Single swaps in an antibody Fv modelled against RimM

The target was the PRC barrel domain of ribosome maturation factor RimM from Alkaliphilus metalliredigens: EDTFYKADLIGLDGYTVEEVYLGKLVDIIQAGSNEVYVFRDKETNKDILIPAVKEFIPEISLEKKRITVDPIEGM

The starting Fv, with VH and VL each numbered sequentially, was: VH: QVQLVQSGAEVKKPGASVKVSCKASGYTFTDYNIHWVRQAPGQGLEWMGYINLKLGVTKYNEKFKGKATMTSDTSASTAYMELSSLRSDDTAVYYCAREGDSNSFMGYWGQGTTVTVSS VL: DIVMTQSPSTLSASVGDRVTITCKASQSSDGPVAWYQQKPGKAPKLLISDTSKLESGVPSRFSGSGSGTEFTLTISSLQPDDFATYFCQQREYSAFTFGQGTKLEIK

Folding the sequences together gives this model.
Amino acid sequence: EDTFYKADLIGLDGYTVEEVYLGKLVDIIQAGSNEVYVFRDKETNKDILIPAVKEFIPEISLEKKRITVDPIEGM
Amino acid sequence: QVQLVQSGAEVKKPGASVKVSCKASGYTFTDYNIHWVRQAPGQGLEWMGYINLKLGVTKYNEKFKGKATMTSDTSASTAYMELSSLRSDDTAVYYCAREGDSNSFMGYWGQGTTVTVSS
Amino acid sequence: DIVMTQSPSTLSASVGDRVTITCKASQSSDGPVAWYQQKPGKAPKLLISDTSKLESGVPSRFSGSGSGTEFTLTISSLQPDDFATYFCQQREYSAFTFGQGTKLEIK
Repeated sequence: EDTFYKADLIGLDGYTVEEVYLGKLVDIIQAGSNEVYVFRDKETNKDILIPAVKEFIPEISLEKKRITVDPIEGM
Repeated sequence: QVQLVQSGAEVKKPGASVKVSCKASGYTFTDYNIHWVRQAPGQGLEWMGYINLKLGVTKYNEKFKGKATMTSDTSASTAYMELSSLRSDDTAVYYCAREGDSNSFMGYWGQGTTVTVSS
Repeated sequence: DIVMTQSPSTLSASVGDRVTITCKASQSSDGPVAWYQQKPGKAPKLLISDTSKLESGVPSRFSGSGSGTEFTLTISSLQPDDFATYFCQQREYSAFTFGQGTKLEIK
């Protein structure tokens, strides 16, 4: 069971599988039975919302302090 | 060219509900979050929450959870905010606002919808 | 949650004055601040985003600065069109918090 505390995830760096930087995780929104990760790139100050499911989040590494995202088209 | 046009003023009795609409034009509706902001008479601005139109996901200010419900109709490029169990202190102007082109602040605003709750 | 406290609540000034409005956050953060102008009966207008970025069409007499817990909006030479209420807004993590507003009045 892959369970993480919100406090351990906030502040991790988000990267796509192509190594495109998405920003830091700044919020996790509960959407029914699912969660949505909110990444913010400080340079653009734009929020990118990613559903927290394995299809879109193939890896979370607390050791590397990063979250890997496989983005959906039109993010 | 970006426009947000809100529904007209409403007068309601305590206990009723009201649904305010915000019709967007001049851009791709699902590309930007829509925020709702309240301003009671003679008071400042209060952020109520936002809806992400692409995912249909809402983030509420805790103060308004259970009072406000934010929804959308993508085919009509329209966001909605419903207030339930109205009380006299819900009397306010309610704004919708779209995030800016290159930031997540509120760059484009609707004209506001006055909701008056009186017995 | 971060509370934004503006000072002064009301500011009386004359055309041509340099005015400064301060917004103080209850906690230090890296989050940027925005400034809005609102005239009676009208929706707010975004003037400054990202603490210091002037929005398109906003006169250059407006400027913003700050970091940590203190942020300022400065109008270098006040014009008649500038009498309005001004709001700061902190954007940090999960919330968008407005200051209580500063009413800028003709002296």

Nothing was measured in a lab; every structure and effect here is a computational prediction.

The first mutant was VH Ser104Leu, in CDR-H3, where the serine hydrogen-bonded to the backbone of target Asn45 and Asp47. The swap seemed to help predicted binding, and this became the parent sequence. Leucine gave up those bonds and lay against target Arg40, Asn45 and Asp47. Nearby, VH Ser102 gained a backbone hydrogen bond to target Asn45, while VL Arg91 lost its salt bridge to target Asp47. Covering this polar patch was probably worth more than the bonds surrendered.

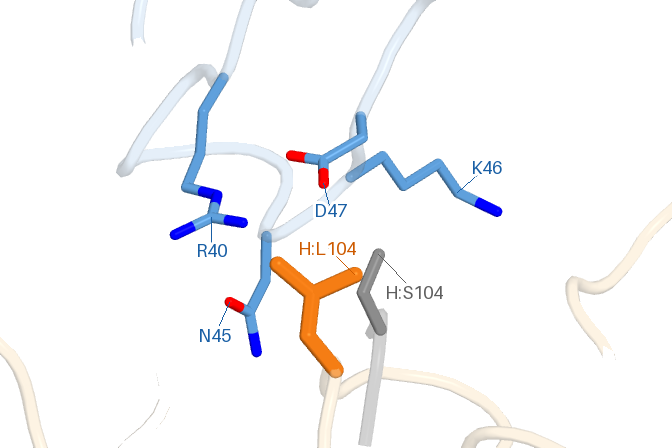
VH Ser104Leu, with the old side chain gray, the new one orange, and target Arg40, Asn45, Lys46 and Asp47 blue. Only one of the repeated predictions is pictured each time, with dashes for its possible hydrogen bonds; the text goes by what most predictions agree on, which may be fewer bonds.

VH Lys54Glu reversed a charge in CDR-H2. The lysine had originally reached the backbone of target Gly74, but had no stable contact in the parent sequence. The swap rendered the Fv a weaker predicted binder and was dropped. Glutamate found no partner either, and VL Arg91 lost hydrogen bonds to target Arg40 and Asn45. Nothing local explained the result.

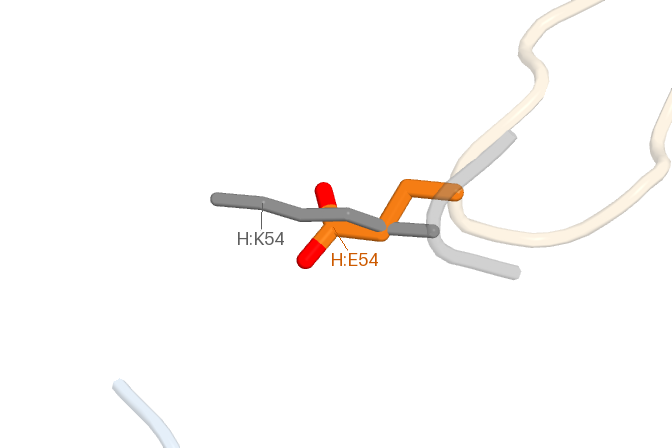
VH Lys54Glu, with no target residue near enough to draw.

VL Ser94Thr added a methyl group to a CDR-L3 residue resting against target Asp27. The mutant was computed to underperform the parent sequence. Threonine hydrogen-bonded to that aspartate and reached target Val38, but VL Arg91 again lost its hydrogen bonds, and the salt bridge from VL Asp30 to target Lys42 disappeared. The local gain may have unsettled the neighbouring contacts.

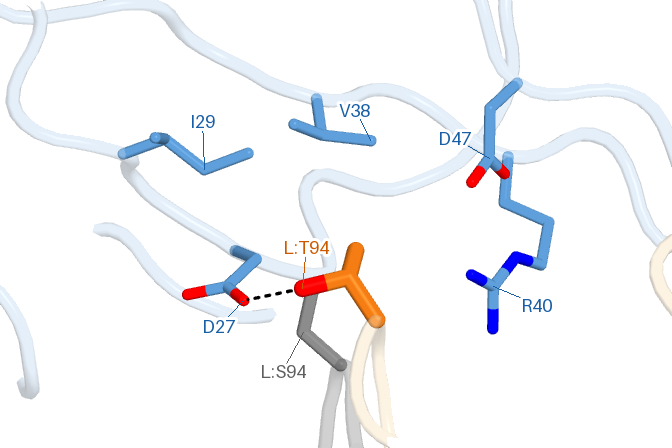
VL Ser94Thr beside target Asp27, Ile29, Val38, Arg40 and Asp47.

VH Val57Ile enlarged a CDR-H2 side chain seated on the hydrophobic patch of target Ile29, Ala31 and Val36. This appeared to hurt modelled binding. Isoleucine touched the same residues, and the bridge to target Lys42 was lost. Valine presumably filled the space well enough already.

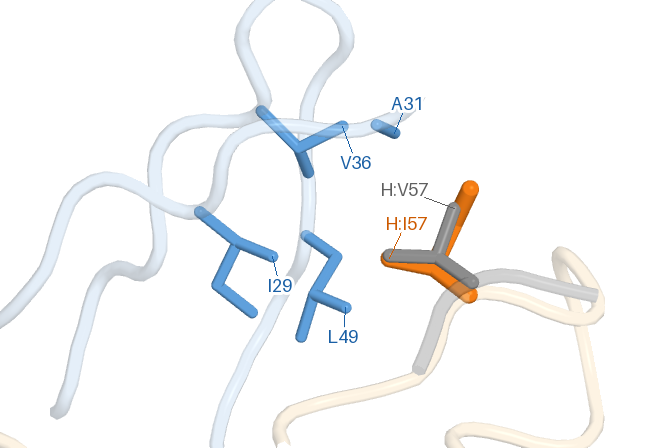
VH Val57Ile against target Ile29, Ala31, Val36 and Leu49.

VH Ser102Phe replaced the CDR-H3 serine that made a backbone hydrogen bond to target Asn45. It left the Fv a far weaker predicted binder. The complex could not be modelled reliably, so I can only suspect that the loop could not accommodate a bulky ring there.

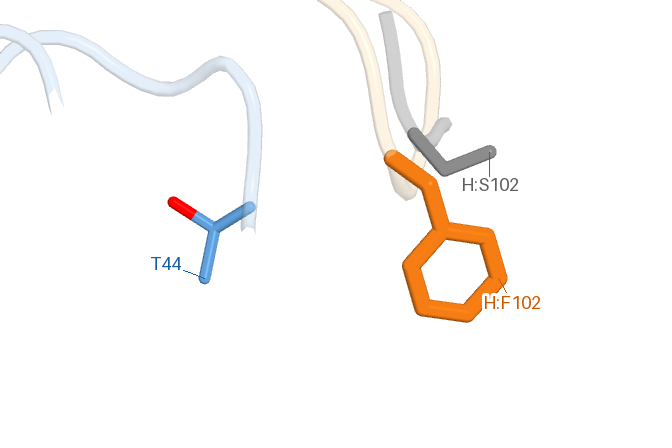
VH Ser102Phe near target Thr44.

VH Tyr50Trp changed a CDR-H2 ring that only grazed target Ile29 and Val38. In the prediction, it fell far short of the parent sequence. No trustworthy placement emerged; perhaps the broader indole crowded its neighbours, or the tyrosine hydroxyl was missed.

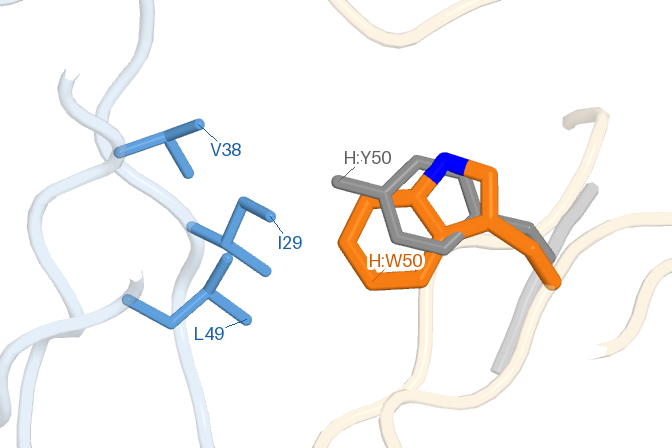
VH Tyr50Trp with target Ile29, Val38 and Leu49.

VH Leu104Thr exchanged the leucine lying across target Arg40, Asn45 and Asp47 for a shorter, polar residue. It seemed to hurt predicted binding. Threonine packed only against target Lys46, suggesting that it lacked the reach to cover the patch, and leucine stayed.

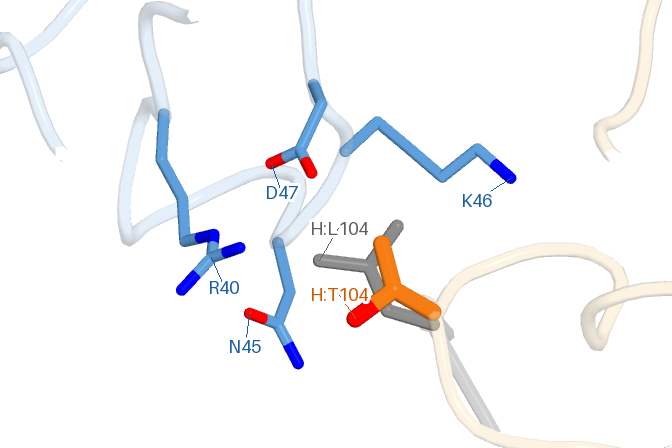
VH Leu104Thr among target Arg40, Asn45, Lys46 and Asp47.

VL Glu92Arg reversed a CDR-L3 charge in glancing contact with target Arg40. The swap made the Fv far less potent in modelled binding, and its position on the target became uncertain. With VL Arg91 already close to target Arg40, a plausible reason was that another cation had replaced a compensating acid.

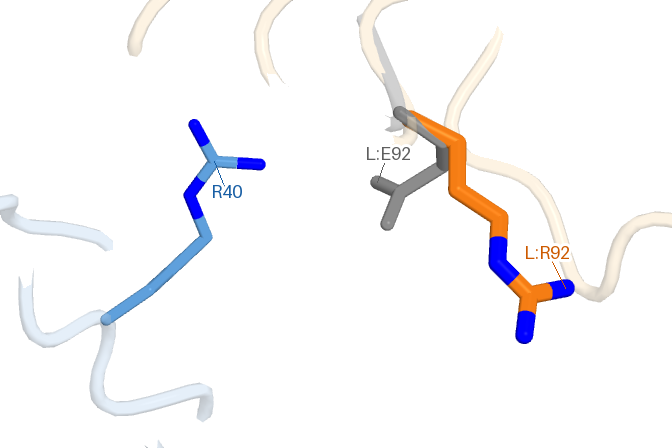
VL Glu92Arg, superimposed on the parent sequence's pose, near target Arg40.

VL Phe96Trp enlarged a CDR-L3 ring that just brushed target Arg40. The mutant was predicted to outperform the parent sequence by a wide margin and took its place. Tryptophan made only light contact with target Arg40 and Asp47, while VH Val57 gained packing against target Leu49. The bridge to target Lys42 vanished here too, so it was evidently dispensable. These contacts hardly explained so large a gain; the indole may have braced the loops where VH meets VL.

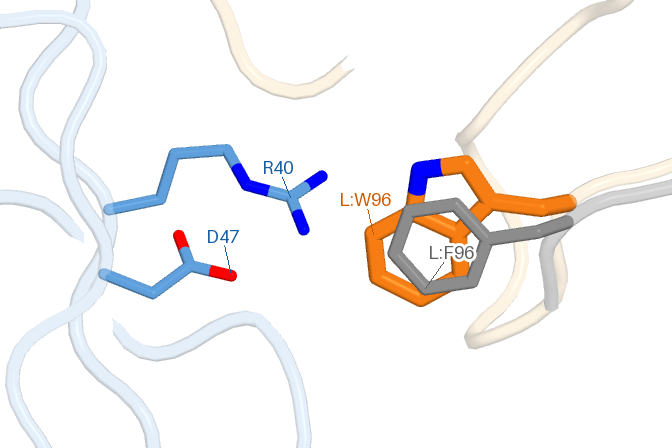
VL Phe96Trp beside target Arg40 and Asp47.

VL Tyr93Gly removed a CDR-L3 side chain that had originally leaned on target Val26 but by now had no persistent contact. This appeared to harm computed binding. Glycine made a backbone hydrogen bond to target Arg40, but VH Leu104 lost touch with target Lys46 and VL Arg91 lost its bond to target Asn45. The loop had possibly become too flexible.

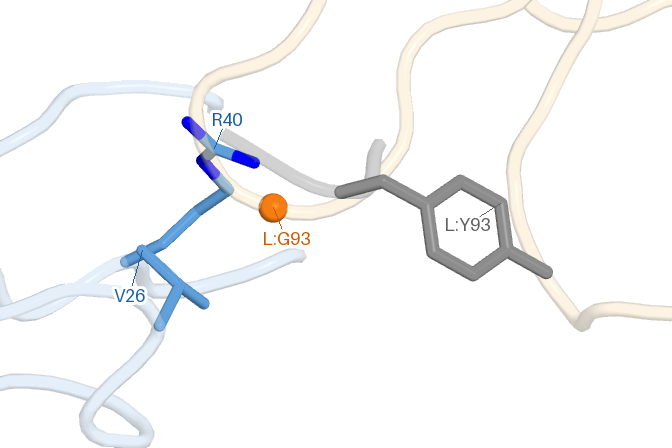
VL Tyr93Gly with target Val26 and Arg40.

VH Leu104Ala trimmed the leucine, which now spanned target Arg40, Asn45, Lys46 and Asp47. It rendered the Fv a much weaker predicted binder. Alanine recovered the original serine's backbone bond to target Asn45, and VL Arg91 regained its bridge to target Asp47, but the packing was gone, as was the bond from VH Ser102. As with serine and threonine, a small residue apparently could not replace leucine's nonpolar bulk.

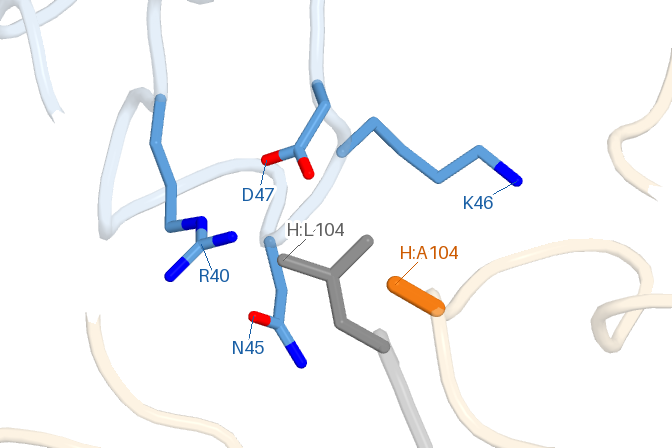
VH Leu104Ala among target Arg40, Asn45, Lys46 and Asp47.

VH Leu55Thr altered the CDR-H2 leucine nestled against target Leu49 and Pro51. The mutant was computed to trail the parent sequence badly. There was no dependable complex to inspect, but a short, polar side chain would be expected to cover those hydrophobic residues poorly.

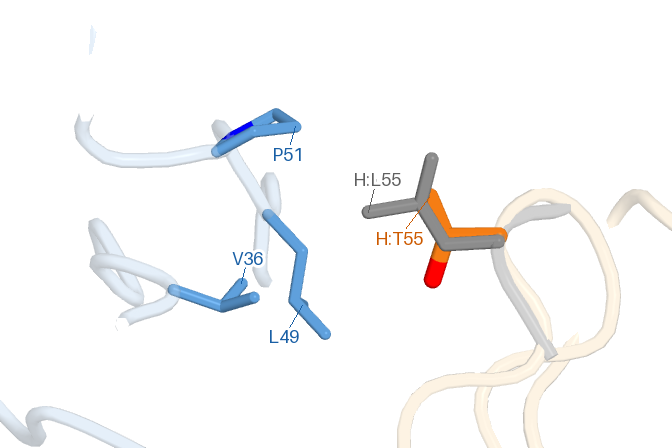
VH Leu55Thr, superimposed on the parent sequence's pose, with target Val36, Leu49 and Pro51.

VL Trp96Thr replaced the indole that skimmed target Arg40 and Asp47. It seemed to hurt predicted binding severely. Threonine held no lasting contact, although VL Arg91 again bridged to target Asp47 and VL Tyr93 returned to target Val26. That tryptophan beat both phenylalanine and threonine suggested a structural need for a large ring.

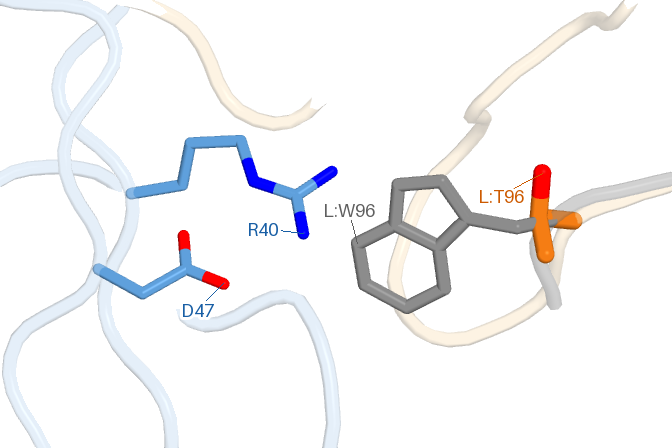
VL Trp96Thr beside target Arg40 and Asp47.

VH Thr58Ala shortened a CDR-H2 residue in marginal contact with target Ile29. The swap made the Fv a stronger predicted binder and was kept in the parent sequence. Alanine remained just as peripheral, but its neighbours changed: VH Lys59 gained packing against target Asp27, and VH Val57 lost contact with target Leu49. The benefit was probably indirect, through a small resettling of this segment.

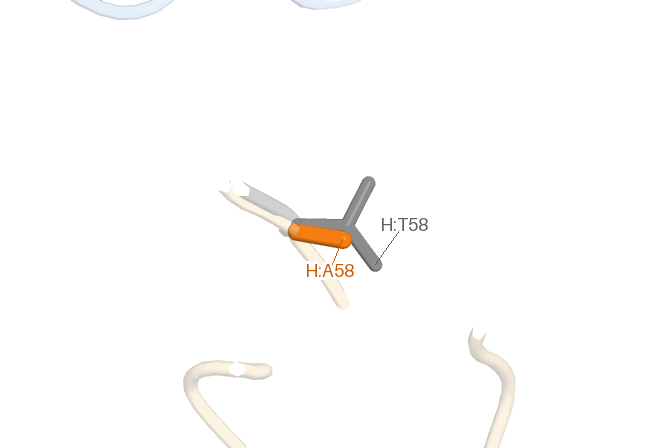
VH Thr58Ala, with no target residue close enough to show.

VH Asp101Tyr changed a CDR-H3 residue with no consistent target partner. The mutant was predicted to underperform the parent sequence greatly. Tyrosine packed against target Lys46, and VH Asn103 gained hydrogen bonds to target Asn45 and Asp47. However, VH Ser102 lost its backbone bond, and VH Leu104 came away from target Arg40 and Asp47. The loop seemed to have traded its most useful contacts for poorer ones.

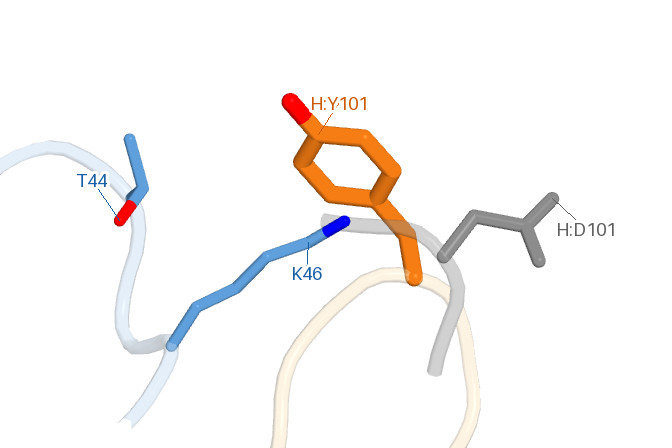
VH Asp101Tyr near target Thr44 and Lys46.

The best design combined VH Thr58Ala/Ser104Leu with VL Phe96Trp. Its interface was modelled with confidence, and its predicted binding was far better than at the start. Its sequence was: VH: QVQLVQSGAEVKKPGASVKVSCKASGYTFTDYNIHWVRQAPGQGLEWMGYINLKLGVAKYNEKFKGKATMTSDTSASTAYMELSSLRSDDTAVYYCAREGDSNLFMGYWGQGTTVTVSS VL: DIVMTQSPSTLSASVGDRVTITCKASQSSDGPVAWYQQKPGKAPKLLISDTSKLESGVPSRFSGSGSGTEFTLTISSLQPDDFATYFCQQREYSAWTFGQGTKLEIK

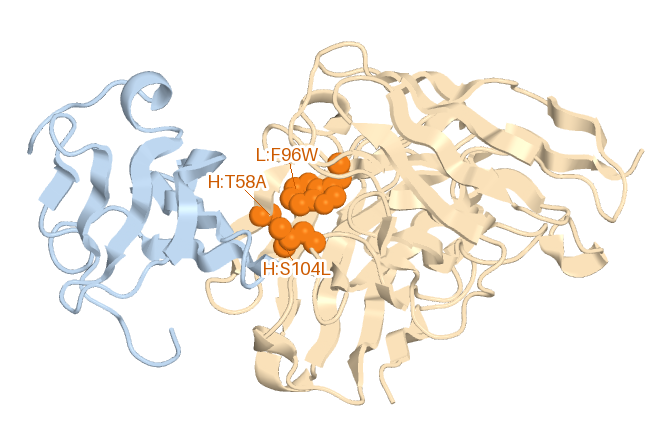
The final complex, with the target pale blue, the Fv pale orange, and VH Ala58, VH Leu104 and VL Trp96 side chains as orange spheres.

The predictions favored a binder that held two neighbouring surfaces. On the hydrophobic one, VH Leu55 covered target Leu49 and Pro51, VH Asn52 also touched target Leu49, and a compact VH Val57 sat on target Ile29, Ala31 and Val36. At its edge, target Asp27 took a salt bridge from VH Lys59 and a hydrogen bond from VL Ser94. On the polar surface, target Arg40 and Asn45 to Asp47 were best served by leucine's nonpolar reach at VH 104, with a small VH Ser102 and VL Asp50 hydrogen-bonding to target Asn45, and VL Arg91 lying against target Arg40.

Among the lightly touching positions, the predictions preferred tryptophan at VL 96, tyrosine at VH 50, alanine at VH 58 and glutamate at VL 92. They disfavored short side chains at VH 55, VH 104 and VL 96, new rings at VH 101 and 102, extra bulk at VH 57 and VL 94, glycine at VL 93, and charge reversal at VH 54 or VL 92. Added hydrogen bonds and salt bridges did not make up for losing the packing of VH Leu104.